Biochemist: Which surface of the target, a DUF2508 domain-containing protein from Bacillaceae, does this minibinder cover?
Target: MVEILDEFDEFLERRKQKKELERSIKDDLEADEKFYKKYLERCNHIESLSEEHIKLKDVLEDCFDGKANKALRQRLEKNILLLKGIERSYVILRESIRVRGGWW
Starting binder: NTKIKADKAKEVIDLLRPMFSLAVKTLKTSPNKKSKPNKQIFKILLSIFQTLPDILDALDDDDDDSDEALEEIEEFIEEAYKPVVDLAKAEEKS

Here is the predicted structure of the unmutated complex.
């Protein structure tokens, strides 16, 4: 009788510990998923910004001549260079995550 | 020395509007407002907004449709003003 009660108590404790571990793993996976979703959204936004800048620059090259057109195209070119630099920053961040994951 | 026709000005504004909206969205969803990439995106936002005076200066006043182009520019300025001011205030506090 006493041994059966002890086995039952051990079963309940192992079940409780297993559920707590499963929840902890799930929470960690959900946090990682949220991070990668935000990362992907920003990468998509940066790529779209660059594409829209290139599109407008191409329209302006065929549109009109003058100081205003030159100023607009120069502004777009500067922005494209900044966007390319931001894209490289995201590559560097991804590299840092990979090294941290292998560090140990 | 040349002027932009109203139909081309409208085409430029139609391309600037989604570009502006995307820059605002990127800044609002930033996980780190003080990061170098975020500060660079803010400079891009200001650069987009600063194109509007250049378009106004280039617009052909003799074009029959110039009033429609002016209305689109004014509408864009009205829509863009508050986001630019709000993000500029947030940038200064960062």
């Amino acid at each position: 009788m006493v041994e059966i009660l002890d086995e039952f108590d051990e079963f309940l404790e192992r079940r409780k510990q297993k559920k707590e571990l499963e929840r902890s793993i799930k929470d960690d996976l959900e946090a990682d998923e949220k991070f990668y979703k935000k990362y992907l959204e920003r990468c998509n936004h940066i790529e779209s910004l660059s594409e829209e800048h290139i599109k407008l620059k191409d329209v302006l090259e065929d549109c009109f001549d003058g100081k205003a057109n030159k100023a607009l195209r120069q502004r777009l070119e500067k922005n494209i260079l900044l966007l390319k630099g931001i894209e490289r920053s995201y590559v560097i961040l991804r590299e840092s995550i990979r090294v941290r994951g292998g560090w140990w | 020395n040349t002027k932009i026709k109203a139909d081309k000005a409208k085409e430029v504004i139609d391309l600037l509007r989604p570009m502006f909206s995307l820059a605002v969205k990127t800044l609002k969803t930033s996980p780190n407002k003080k990061s170098k990439p975020n500060k660079q995106i803010f400079k891009i936002l200001l650069s987009i907004f600063q194109t509007l005076p250049d378009i106004l200066d280039a617009l052909d006043d003799d074009d029959d449709d110039s009033d429609e182009a002016l209305e689109e520019i004014e509408e864009f300025i009205e829509e863009a003003y508050k986001p630019v001011v709000d993000l500029a205030k947030a940038e200064e506090k960062s």

Structural biologist: A mostly helical face, with hydrophobic residues such as L49, L56 and L72 bordered by charged ones such as E52 and R75. The binder lays its first two helices against it, with its N-terminus by the target's F64 loop. Every structure and binding effect here is computed, not measured.

Biochemist: How does the binder fare with N1S+L22Q+Q40K+D54E?

Structural biologist: This mutant underperforms badly in silico, with no reliable bound structure. Originally, L22 rests on the target's H45, S48 and L49, and D54 forms a salt bridge with its R75. No single substitution can be blamed.

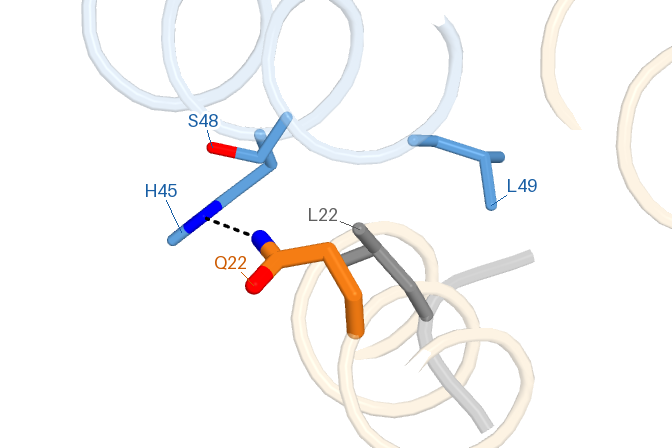
L22Q by the target's H45, S48 and L49, with the old side chain gray, the new orange and target residues blue. Each close-up shows one of several predicted models, with close polar atoms joined by dashes; the text follows the consensus of the predictions, so the two can differ.

Biochemist: And E11Q+L22A+A23V+I41V?

Structural biologist: It is predicted to be very harmful, again leaving the pose uncertain. Shortening L22 and I41 may remove hydrophobic packing, the latter against the target's I46 and I86.

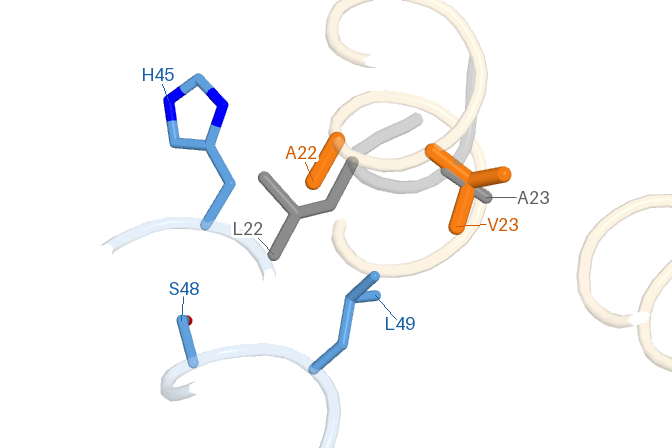
L22A+A23V near the target's H45, S48 and L49.

Biochemist: What about Q50Y, in the second helix?

Structural biologist: It outperforms the start in silico and becomes the baseline. Glutamine hydrogen-bonds to the target's R75, and tyrosine keeps a link involving the backbone. The contacts don't explain the gain.

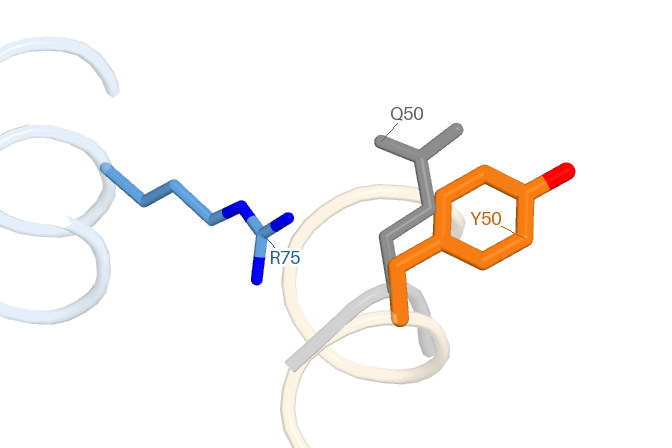
Q50Y beside the target's R75.

Biochemist: K3Y+T26I+S30I?

Structural biologist: That is predicted to be strongly harmful. Isoleucine at 26 reaches the target's I46 and L49 but loses threonine's backbone hydrogen bond to R42. Binder residues 37 and 40 also leave the target's I86, so the added hydrophobic contact may cost packing elsewhere.

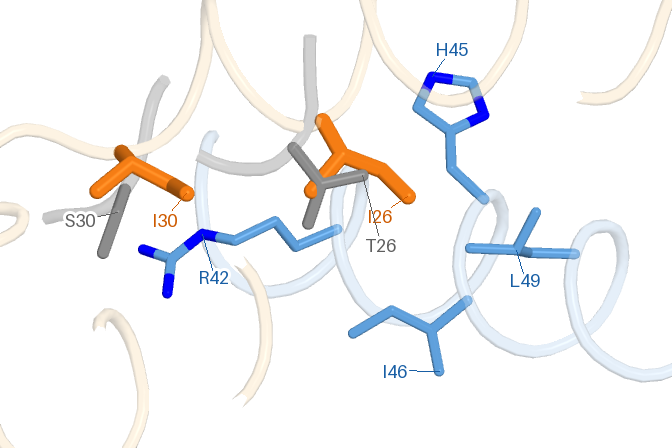
T26I+S30I with the target's R42, H45, I46 and L49.

Biochemist: P37V?

Structural biologist: The prediction is harmless, with no gain, so proline stays. Either side chain rests against the target's I86, suggesting that proline's ring is dispensable here.

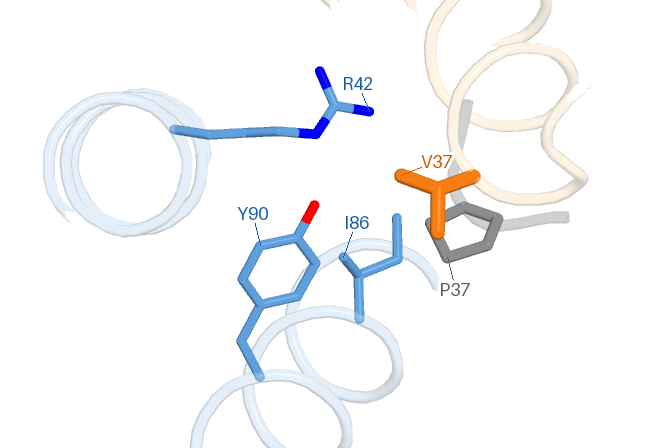
P37V near the target's R42, I86 and Y90.

Biochemist: What happens with L15I+P18R+K25A+T51Y?

Structural biologist: The combination is predicted to be helpful and is the new baseline. P18 only grazes the target's E52, whereas arginine forms a salt bridge with it, despite the target's positive K55 nearby. Tyrosine at 51 extends threonine's contact with the target's L72 to R75 and L76, and hydrogen-bonds to N79. I15 keeps the target's L56, and A25 its H45. The credit can't be divided.

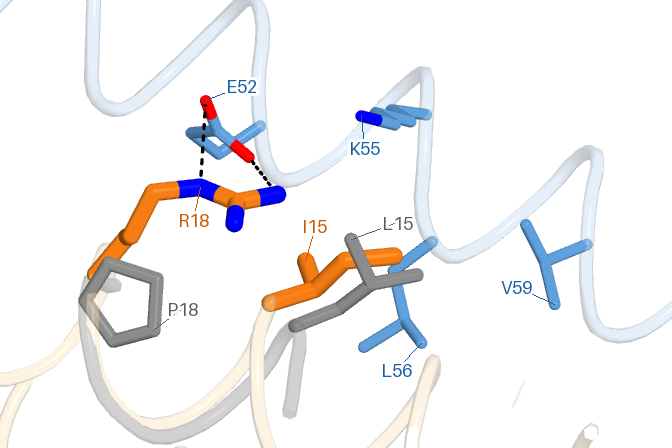
L15I+P18R facing the target's E52, K55, L56 and V59.

Biochemist: K3S+E11Y+I41A+D54E?

Structural biologist: It underperforms severely in silico, and no dependable complex emerges. Alanine probably can't replace I41 against the target's I46 and I86, though the other substitutions may contribute.

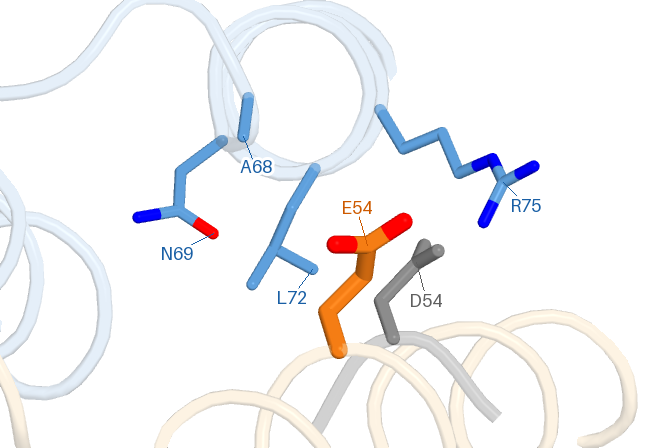
D54E near the target's A68, N69, L72 and R75.

Biochemist: How about A23V+A25N+P37F+Q40I?

Structural biologist: A very harmful set, by prediction. V23 presses closer to the target's L49, and F37 adds Y90 to its I86 contact. But the binder's N1 and I4 lose their hold around the target's loop, so extra bulk may shift the whole binder.

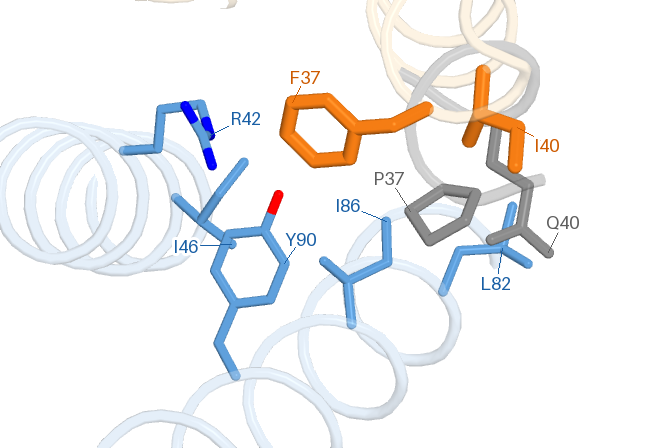
P37F+Q40I with the target's R42, I46, L82, I86 and Y90.

Biochemist: L22K+A23V+I48L?

Structural biologist: This underperforms the baseline in silico. Lysine at 22 gains a hydrogen bond to the target's S48 but gives up L49, which V23 now meets. Leucine at 48, like isoleucine, makes only glancing contacts. The binder's L16 and Y51 lose the target's L56 and L76 respectively, perhaps reflecting a looser fit.

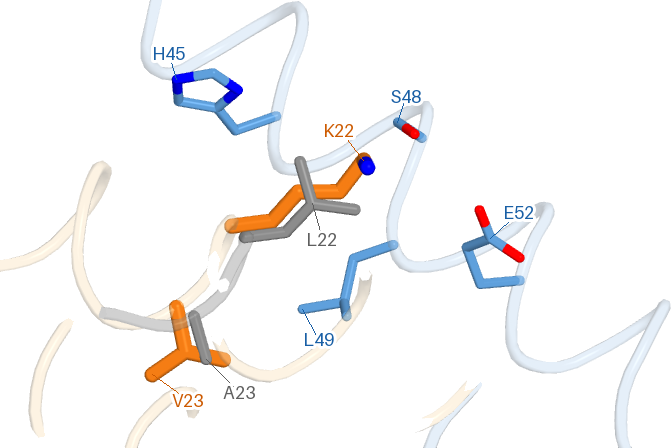
L22K+A23V by the target's H45, S48, L49 and E52.

Biochemist: And T2M alone?

Structural biologist: It is predicted to be harmful. Threonine only brushes the target's F64 and D65, and methionine finds no stable partner. Yet the binder's N1 loses its backbone hydrogen bond to D65, and I4 leaves the target's C63. Position 2 may help arrange its neighbours.

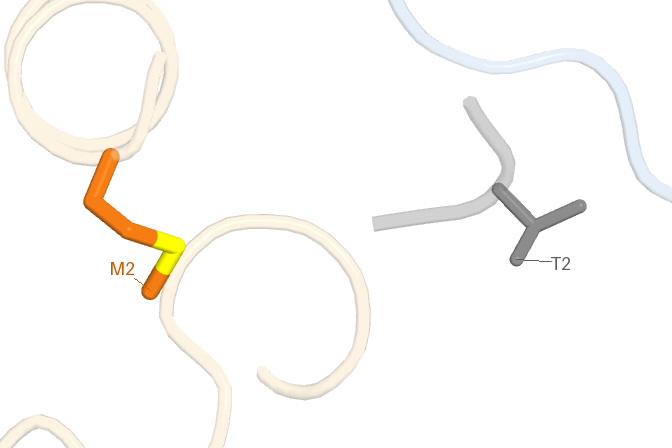
T2M, with the old binder laid onto the new pose and no target residue close enough to draw.

Biochemist: T29S, at the end of the first helix?

Structural biologist: Harmless in the prediction, but no better, so it isn't kept. Threonine skims the target's E41 and R42, while serine settles against R42 with a backbone hydrogen bond. A new bond needn't bring a gain.

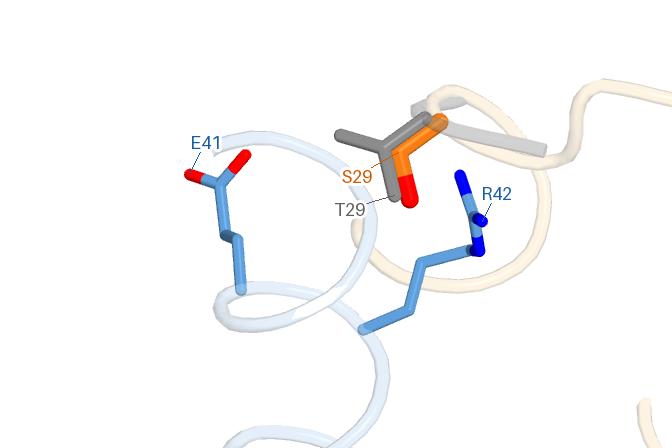
T29S beside the target's E41 and R42.

Biochemist: R18K+L22N+Y51I+D86E?

Structural biologist: It comes out level in silico, and the baseline stands. K18 touches the target's E52 without a salt bridge, while N22 hydrogen-bonds to H45 and retains L49. Isoleucine at 51 keeps only the target's L72, and binder position 86 makes no lasting contact. Gains and losses may cancel.

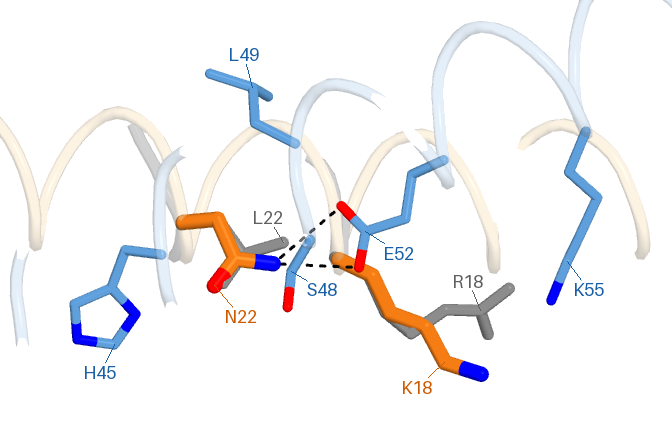
L22N+R18K near the target's H45, S48, L49, E52 and K55.

Biochemist: T29D?

Structural biologist: It is predicted to be neutral, so threonine remains. Aspartate could in principle pair with the target's R42, but merely grazes it. This edge position seems tolerant.

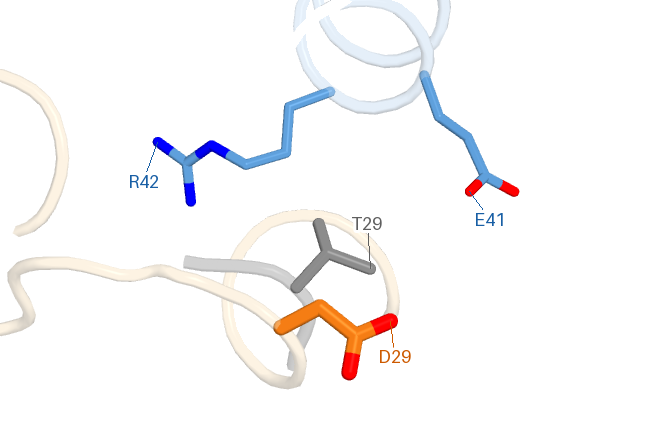
T29D beside the target's E41 and R42.

Biochemist: I4Y+I15Y+L22N?

Structural biologist: This mutant underperforms by a wide margin in silico. Tyrosine at 4 abandons the target's C63 and F64, Y15 shifts from E52 toward V59, and N22 hydrogen-bonds to H45 and E52 but loses L49. The binder's R18 salt bridge goes too. Since L22N is tolerated in another combination, I suspect the bulky rings.

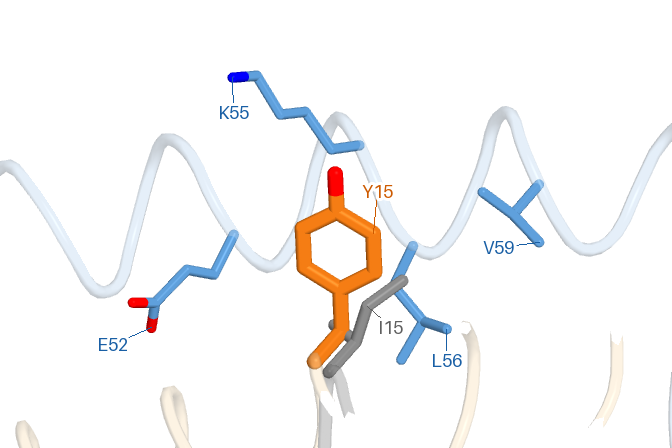
I15Y facing the target's E52, K55, L56 and V59.

Biochemist: What about R18K by itself?

Structural biologist: Predicted to be harmless, without improving on arginine, which stays. Lysine keeps the salt bridge to the target's E52 and avoids close approach to its K55. Either positive side chain seems to serve.

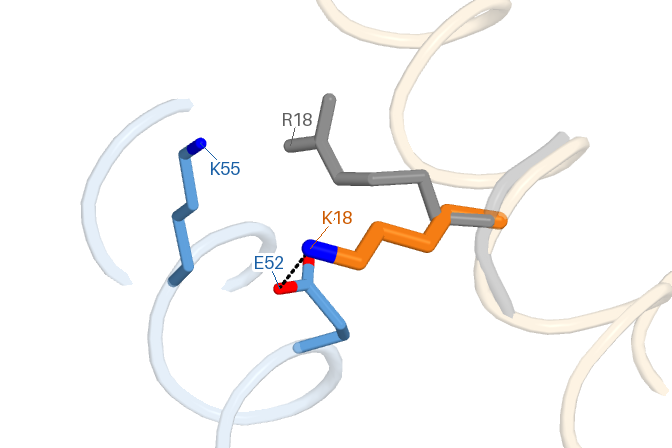
R18K near the target's E52 and K55.

Biochemist: T29S+P37T+Y51I?

Structural biologist: It outperforms the baseline in silico and replaces it. S29 brushes the target's R42, and T37 keeps I86. Isoleucine at 51 retains L72 but sheds tyrosine's other partners, while the binder's S47 gains a backbone hydrogen bond to the target's R75, and I48 meets H53. The smaller side chain may let this helix settle, but those gains also appear in the earlier, neutral Y51I mutant, so the cause is uncertain.

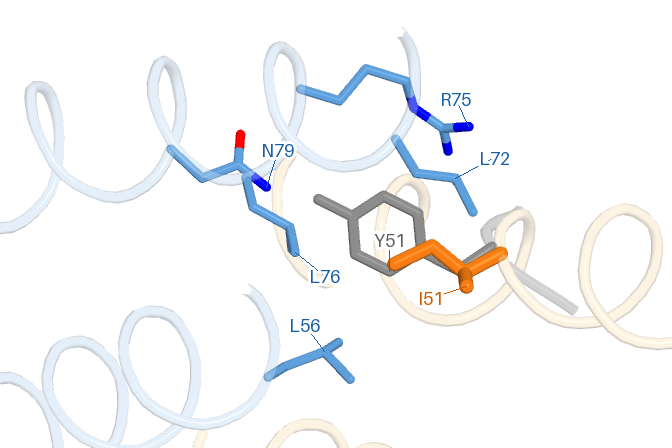
Y51I with the target's L56, L72, R75, L76 and N79.

Biochemist: I15M+Q40E+D54E+A58V?

Structural biologist: No real change is predicted, and none is kept. M15 trades the target's E52 for V59, and E40 leaves L82. E54 preserves the salt bridge to the target's R75, and V58 stays on F64. So D54E isn't necessarily damaging, despite its earlier company.

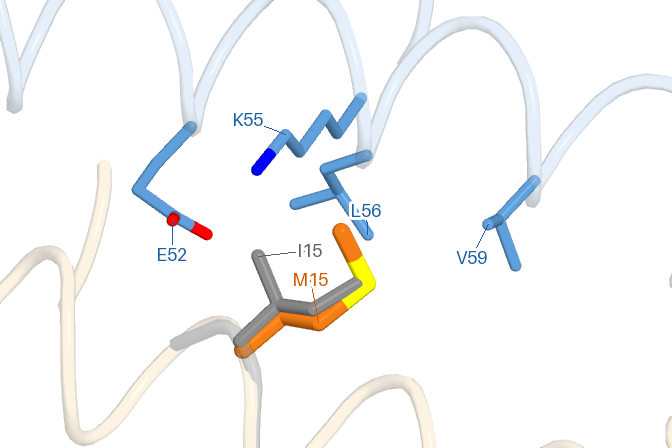
I15M facing the target's E52, K55, L56 and V59.

Biochemist: T2D+V12F+A23L?

Structural biologist: That is predicted to be highly harmful. D2 only skims the target's loop. F12 spreads from the target's L56 onto V59 and L60, and L23 presses on L49, but the binder's M19 loses L49 and T26 loses I46. Larger side chains may displace established packing.

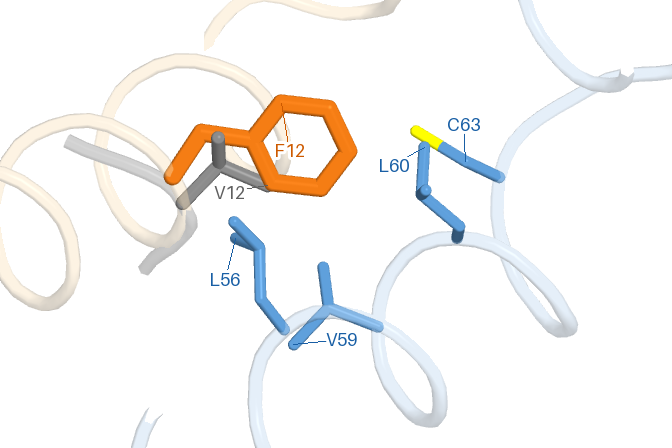
V12F by the target's L56, V59, L60 and C63.

Biochemist: A58M?

Structural biologist: It ties in silico, so alanine stays. Methionine extends from the target's F64 to A68 and L72, while the binder's N1 loses its hydrogen bond to D65, possibly offsetting the extra packing.

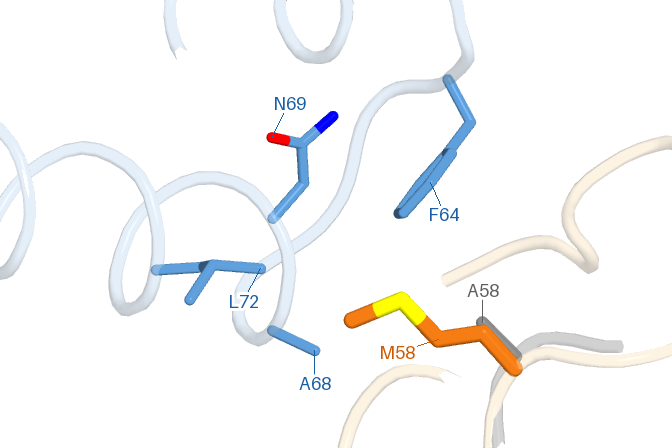
A58M near the target's F64, A68, N69 and L72.

Biochemist: Which design is best overall?

Structural biologist: The one carrying L15I+P18R+K25A+T29S+P37T+Q50Y+T51I. It far outperforms the start in silico, with a confidently modelled interface.
Final binder: NTKIKADKAKEVIDILRRMFSLAVATLKSSPNKKSKTNKQIFKILLSIFYILPDILDALDDDDDDSDEALEEIEEFIEEAYKPVVDLAKAEEKS

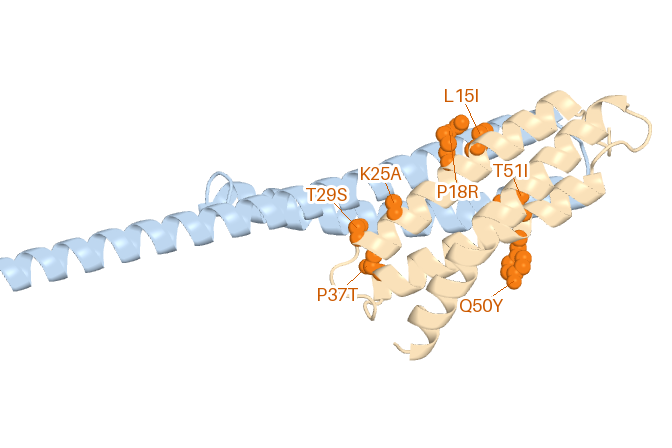
The final complex, target pale blue and binder pale orange, with side chains that differ from the start as orange spheres.

Biochemist: So what does this target want from a binder?

Structural biologist: The predictions favor moderately sized hydrophobic side chains: binder positions 12, 15, 16, 19 and 22 over the target's L49 and L56, isoleucines 41, 44 and 51 against its I86, L83 and L72, and I4 against its C63 and F64. Around these, they favor a positive residue at 18 facing the target's E52, an acidic one at 54 facing its R75, and tyrosine over glutamine at 50. Positions 29 and 58 look flexible.

They disfavor methionine at 2, which seems to unsettle the hold on the target's loop. More tentatively, since these substitutions come only in groups, avoid enlarging A23, shrinking I41, or placing aromatic rings at 4, 12, 15 or 37. Extra contact at one position often comes with lost packing at another.